Student: The target is halocyanin from Halorubrum sp. DM2: MDDLETLPADDYPLVGRWLDTDEVGGADDTFNGTIVDARGLDNPEITVGAEGNGGPVAFDPSAVIISPETVVKWVWTAHGHHNVVSDPNAQLGESNRAFSSGEIVERENNLHTEVFDEAGTVLYQCEPHLDLGMKGALVVDSQA

The starting minibinder is: MSRREILEELERRFRRSGGAVPRNVFEKYIKLIKKASSLDLALFWLEDFQAVIDFNKELERRAQ

The two are predicted to dock like this:
Amino acid sequence: MDDLETLPADDYPLVGRWLDTDEVGGADDTFNGTIVDARGLDNPEITVGAEGNGGPVAFDPSAVIISPETVVKWVWTAHGHHNVVSDPNAQLGESNRAFSSGEIVERENNLHTEVFDEAGTVLYQCEPHLDLGMKGALVVDSQA
Amino acid sequence: MSRREILEELERRFRRSGGAVPRNVFEKYIKLIKKASSLDLALFWLEDFQAVIDFNKELERRAQ
Repeated sequence: MDDLETLPADDYPLVGRWLDTDEVGGADDTFNGTIVDARGLDNPEITVGAEGNGGPVAFDPSAVIISPETVVKWVWTAHGHHNVVSDPNAQLGESNRAFSSGEIVERENNLHTEVFDEAGTVLYQCEPHLDLGMKGALVVDSQA
Repeated sequence: MSRREILEELERRFRRSGGAVPRNVFEKYIKLIKKASSLDLALFWLEDFQAVIDFNKELERRAQ
């Protein structure tokens, strides 16, 4: 993921509204107004428990755009107890997809995967660390 | 441990962390422990706070 291009988040206003504000939970201090372009990857990886928000309480990258039918991999560090959850009712009322990795875990190389077919923006969080700003966003691109 | 004792231990760990944890993060953990629906959840928050301390100290050590 380190060598990917980025694009401005301006065209995807839910991303900034979710990550860059405290409207729901804390603002994510790792978000810099850009989205990592992962549309060329078969299996993009997002780190769970990366440095951010004052501790090991971030997703890295926090904002990613993918092609439809991409399998996304969340990979845990050994730091902190985390899950990955999208629940539109607990968010901005806006999210293309609901999912949950289940119970919080603190286990290096724990893995959760999801496949995203439907274009739109997916908002997610670590449930216990929402108020610390541990939030992420995925954009599923409608077209290449 | 009682909720009061958990909060006292949280503060002790914060003070002993030597500035490894920002005060606003400590204050969020106070709120989490106060609103926890059970003592088991409150204890979970205490140990989660310890993970923050441990991580930030390791980052400081590696940066030196």

All structures and binding outcomes here come from computed models of the complex and their scores, not from measurements. What does F44Y do?

Tutor: It ranks lower than the starting design. Phe44, on the binder's third helix, rests against target His81. Tyrosine keeps that contact and adds target Ile104, so the contacts don't explain the loss.

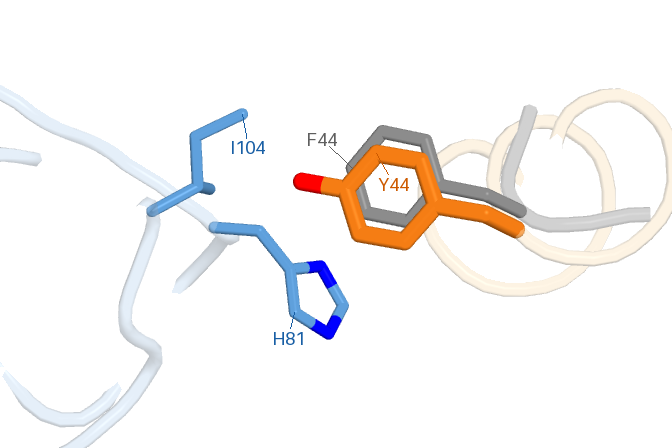
F44Y beside target His81 and Ile104, with the old side chain gray, the new one orange and target residues blue. Throughout, dashed lines are the polar contacts of just the one model drawn; some don't hold up in repeat predictions, and the text doesn't count them.

Student: What about K35Q/F55T?

Tutor: It is a far poorer predicted binder, with no reliable placement on the target. Lys35, on the binder's second helix, originally forms a salt bridge with target Asp131, while Phe55, on the third, lies against target Glu51, Gly55, Pro56 and His79. A charge and a large ring disappear together, so neither can be singled out.

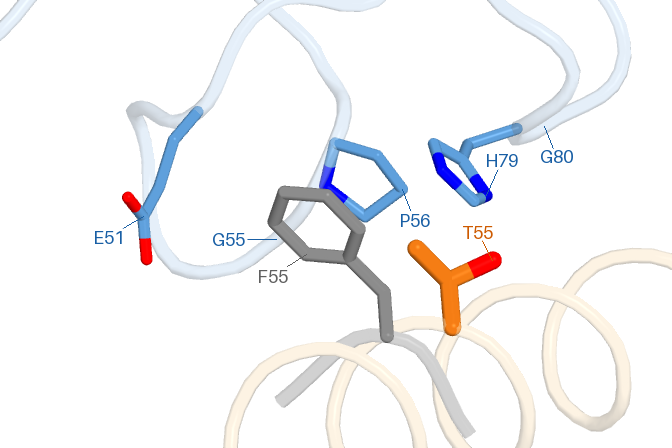
F55T with target Glu51, Gly55, Pro56, His79 and Gly80.

Student: And N56Q?

Tutor: It scores below the start. Binder Asn56 hydrogen-bonds to the backbone of target Gly54, and so does glutamine. The longer, more flexible side chain may be harder to hold in place, but the contacts show no difference.

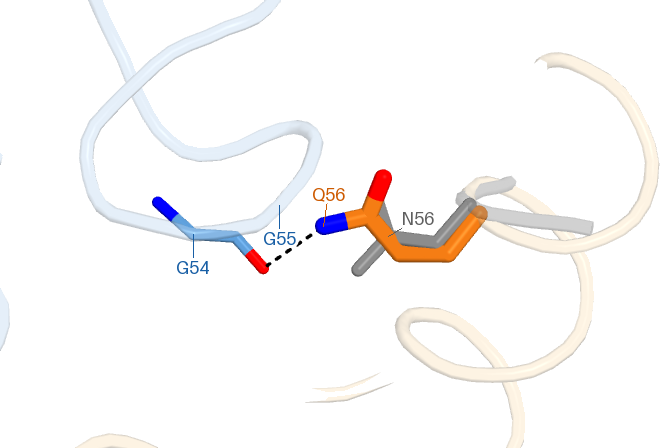
N56Q near target Gly54 and Gly55.

Student: How does Y29H/F44H fare?

Tutor: It is far inferior by the score. Binder Tyr29 leans on target Leu132, a contact the smaller, more polar histidine loses, while binder His44 touches target His81 and Ile104. The salt bridge to target Asp131 also shifts from binder Lys35 to Lys28. Poorer coverage of the leucine may matter, though the substitutions aren't separated.

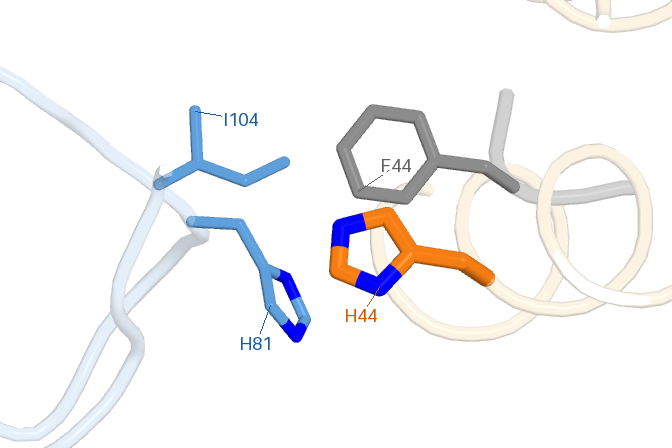
F44H with target His81 and Ile104.

Student: What happens with F55L?

Tutor: The predicted effect is strongly negative, and the binder's position becomes uncertain. Leucine is still hydrophobic, so the target loops around Pro56 and His79 seem to need the size or flat face of the ring.

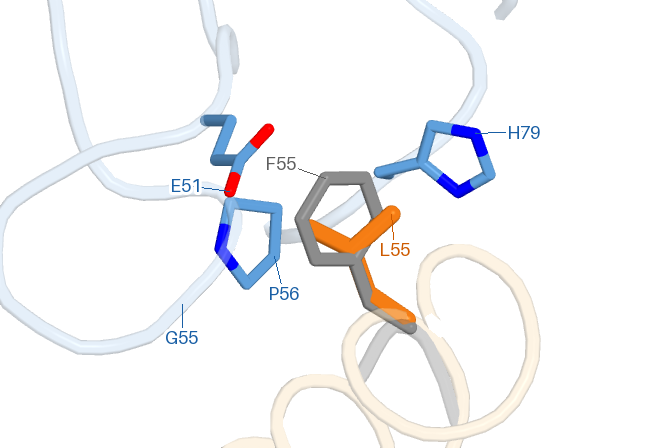
F55L laid onto the earlier design's pose, with target Glu51, Gly55, Pro56 and His79.

Student: And N56E?

Tutor: It ranks lower. Glutamate loses the hydrogen bond to target Gly54, perhaps because a carboxylate cannot donate one as an amide can. Binder Leu59 also leaves target Glu51. New contacts from binder Leu32 and Trp45 to target Leu132 and His129, respectively, don't compensate.

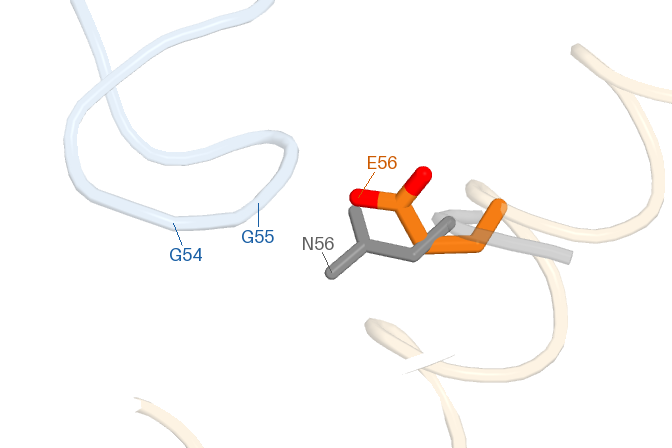
N56E near target Gly54 and Gly55.

Student: What does V25T do?

Tutor: It scores above the start and becomes the running best. Val25, on the binder's second helix, grazes target Asn53, Gly54 and Leu132, and threonine grazes only the first two. Threonine has a similar branched shape, and its hydroxyl may suit this polar loop, although no new hydrogen bond appears.

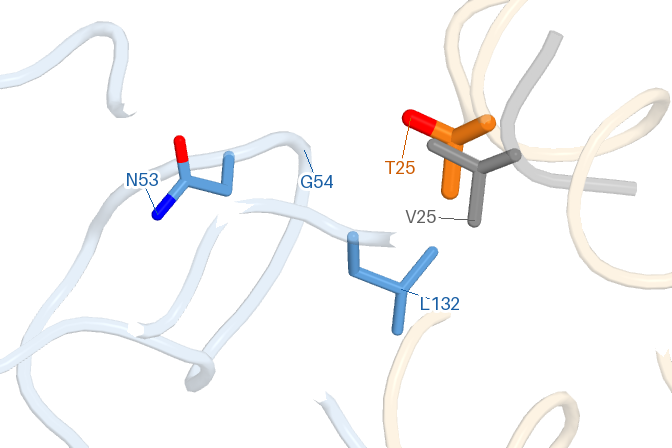
V25T with target Asn53, Gly54 and Leu132.

Student: With Thr25 carried forward, what about D48S?

Tutor: It ranks far lower, and no dependable complex emerges. Asp48, on the binder's third helix, both touches and hydrogen-bonds to target His129. Serine is shorter and uncharged, so it probably cannot sustain that pairing.

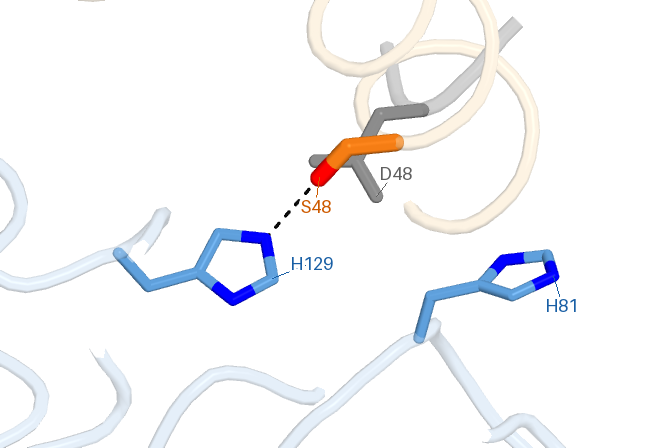
D48S with target His81 and His129.

Student: And T25A?

Tutor: It is a much poorer predicted binder. Alanine trades the faint contacts with target Asn53 and Gly54 for one with Leu132, while binder Asp48 gains a hydrogen bond to target His81. That hardly explains so large a drop, but the position may need a branched side chain's bulk.

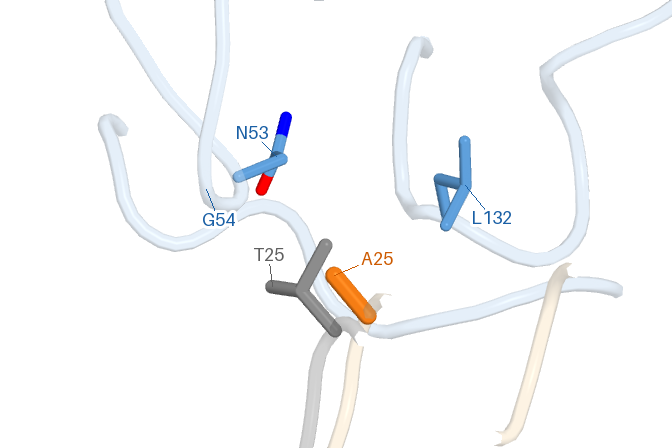
T25A with target Asn53, Gly54 and Leu132.

Student: How does F55A compare?

Tutor: It scores far below the running best. Alanine still meets target Pro56 and His79 but loses Glu51 and Gly55. A methyl group apparently cannot span these loops as the ring does.

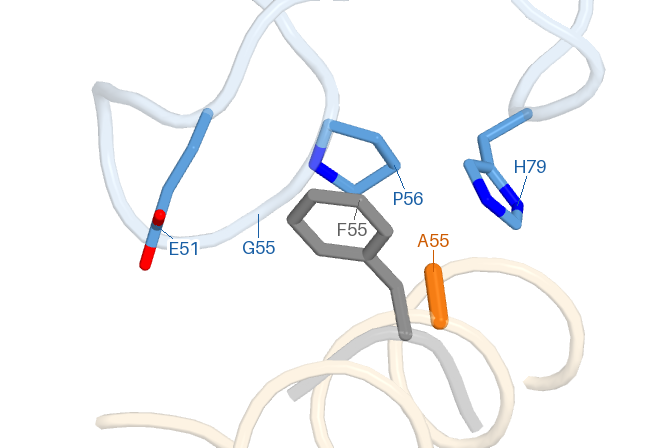
F55A with target Glu51, Gly55, Pro56 and His79.

Student: What about L43R?

Tutor: It ranks about the same and isn't kept. Neither leucine nor arginine at this third-helix position stays in contact with the target, which probably explains the tolerance.

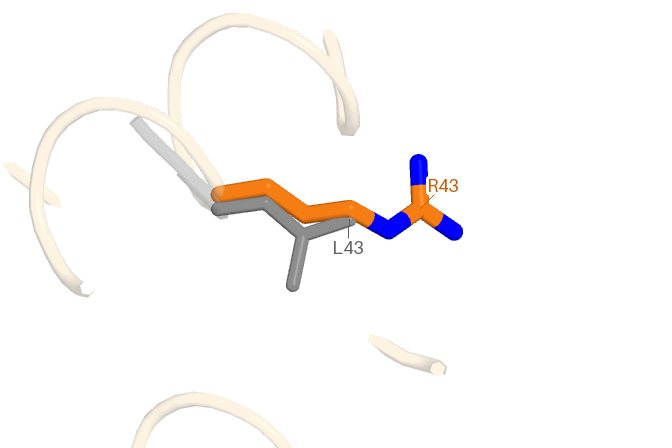
L43R, with no target residue close enough to draw.

Student: And W45L?

Tutor: The predicted effect is sharply negative, leaving the binding arrangement unresolved. Binder Trp45 sits against target Pro128. Aromatic faces pair well with proline rings, and the smaller leucine presumably can't replace that surface.

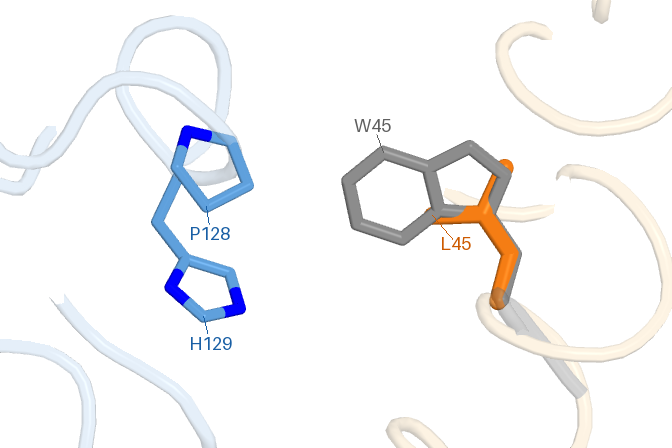
W45L laid onto the earlier design's pose, with target Pro128 and His129.

Student: What happens with F44W/W45F?

Tutor: It is far inferior by the score, with no trustworthy placement. In the running best, Phe44 meets target His81 and Ile104, and Trp45 meets target Pro128. Keeping both binder positions aromatic is apparently not enough, though either substitution could be responsible.

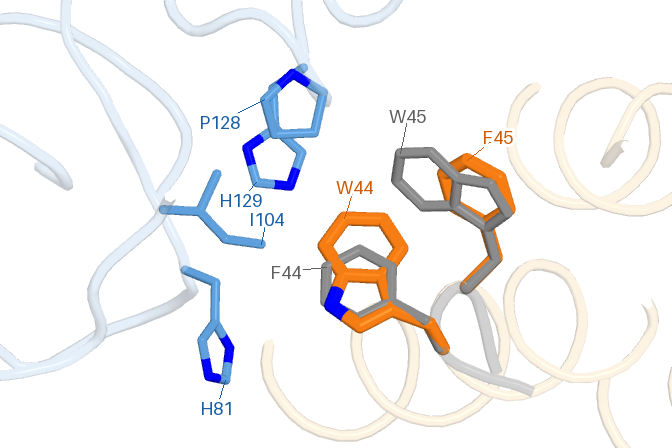
F44W/W45F laid onto the earlier design's pose, with target His81, Ile104, Pro128 and His129.

Student: How does Y29V/L59Q fare?

Tutor: It ranks much lower. Binder Tyr29 and Leu59 rest on target Leu132 and Glu51, respectively, and their replacements only brush them. Elsewhere, binder Leu32 reaches target Asp131, Phe44 reaches target Pro128, and Asp48 hydrogen-bonds to target His81. Looser packing at either substituted site may outweigh those gains.

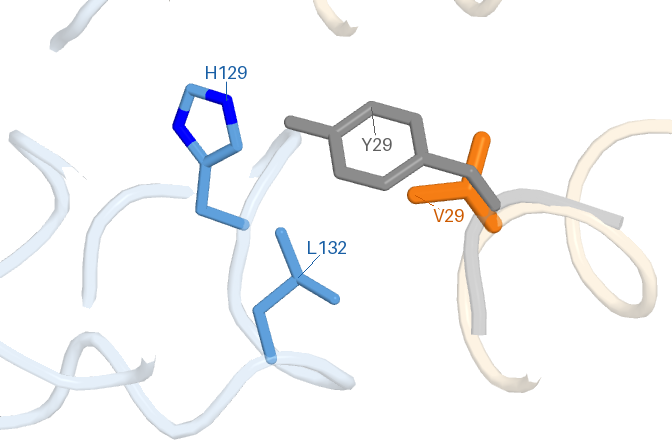
Y29V with target His129 and Leu132.

Student: And F55E?

Tutor: It is a far poorer predicted binder, and the model cannot place it with confidence. The ring's contacts with the target loops give way to a negative charge near target Glu51. Repulsion may contribute, but uncharged replacements also fare badly, so losing the ring is the likelier common cause.

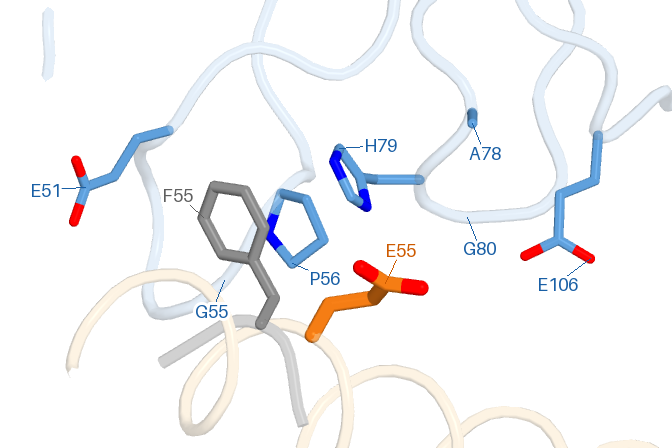
F55E among target residues including Glu51, Gly55, Pro56, His79 and Glu106.

Student: What does T25V/L43R do?

Tutor: It scores below the running best. Binder Val25 again grazes target Leu132 as well as Asn53 and Gly54, while binder Arg43 has no lasting contact. Since L43R alone is neutral, the loss probably comes from giving up threonine.

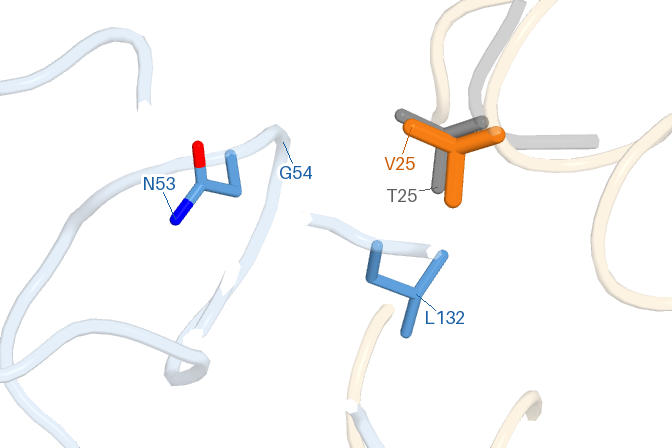
T25V with target Asn53, Gly54 and Leu132.

Student: And K28E?

Tutor: It ranks far lower, without a reliable complex. In the running best, Lys28 on the second helix lies against target Leu132, next to Asp131. Glutamate is shorter and may be repelled by that aspartate.

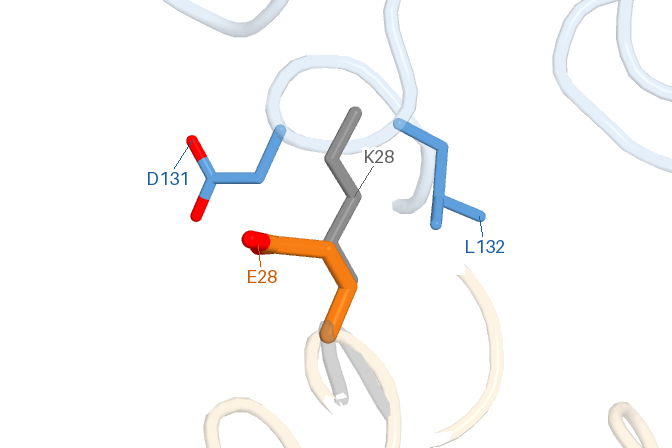
K28E laid onto the earlier design's pose, with target Asp131 and Leu132.

Student: What about D40S/A51I?

Tutor: It is superior by the score and becomes the running best. On the binder's third helix, Ala51 has no persistent target contact, whereas Ile51 reaches target Gly80, although binder Val52 loses target Pro56. Glycine has no side chain, so it may leave room for isoleucine to fill. Neither Asp40 nor Ser40 engages the target steadily, but without separate variants the credit belongs to the pair.

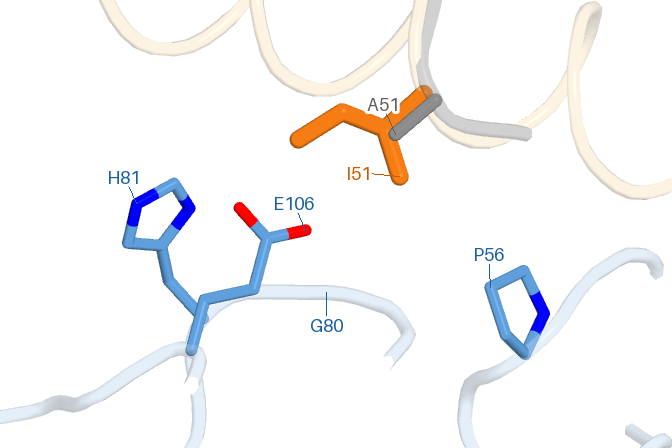
A51I with target Pro56, Gly80, His81 and Glu106.

Student: With that pair carried forward, what does E27R do?

Tutor: It scores about level and isn't adopted. Neither side chain at this second-helix position holds a target contact, which may be why reversing the charge matters so little.

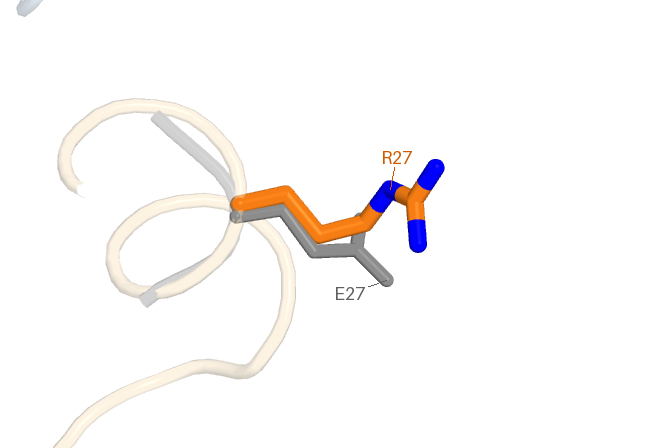
E27R, with no target residue close enough to draw.

Student: Which design is best overall?

Tutor: The one carrying V25T/D40S/A51I, a far better predicted binder than the start, with a confidently modelled interface: MSRREILEELERRFRRSGGAVPRNTFEKYIKLIKKASSLSLALFWLEDFQIVIDFNKELERRAQ

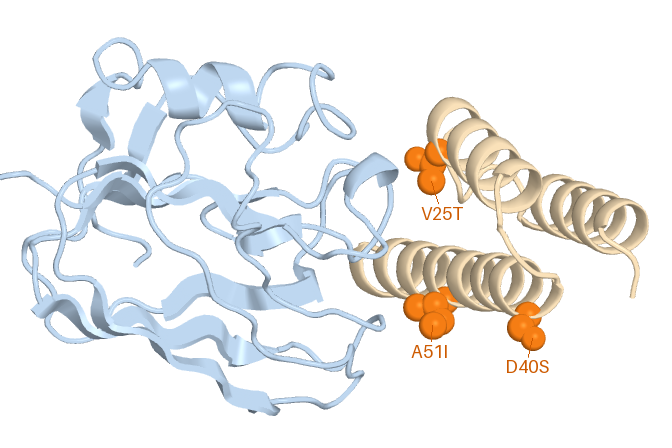
The whole final complex, with the target pale blue, the binder pale orange and side chains that differ from the start as orange spheres.

Student: What does this target want from a binder?

Tutor: The predictions favor a third helix that sets aromatic rings against the target's prolines: Phe55 at target Pro56 and the surrounding loops, and Trp45 at target Pro128. They also favor Phe44 by target Ile104, and two short hydrogen-bonding side chains, Asp48 for target His129 and Asn56 for the backbone of target Gly54. Ile51 over target Gly80 is favored together with Ser40.

On the second helix, they favor the small, branched, polar Thr25, and Lys28 against target Leu132. The best design also keeps Tyr29 on that leucine, Lys35 paired with target Asp131 and, on the third helix, Leu59 on target Glu51, though these three are changed only in double substitutions.

Binder positions 27 and 43 tolerate arginine. The predictions argue against shrinking the rings at 45 and 55, shortening 25 or 48, lengthening 56, and placing glutamate at 28, 55 or 56.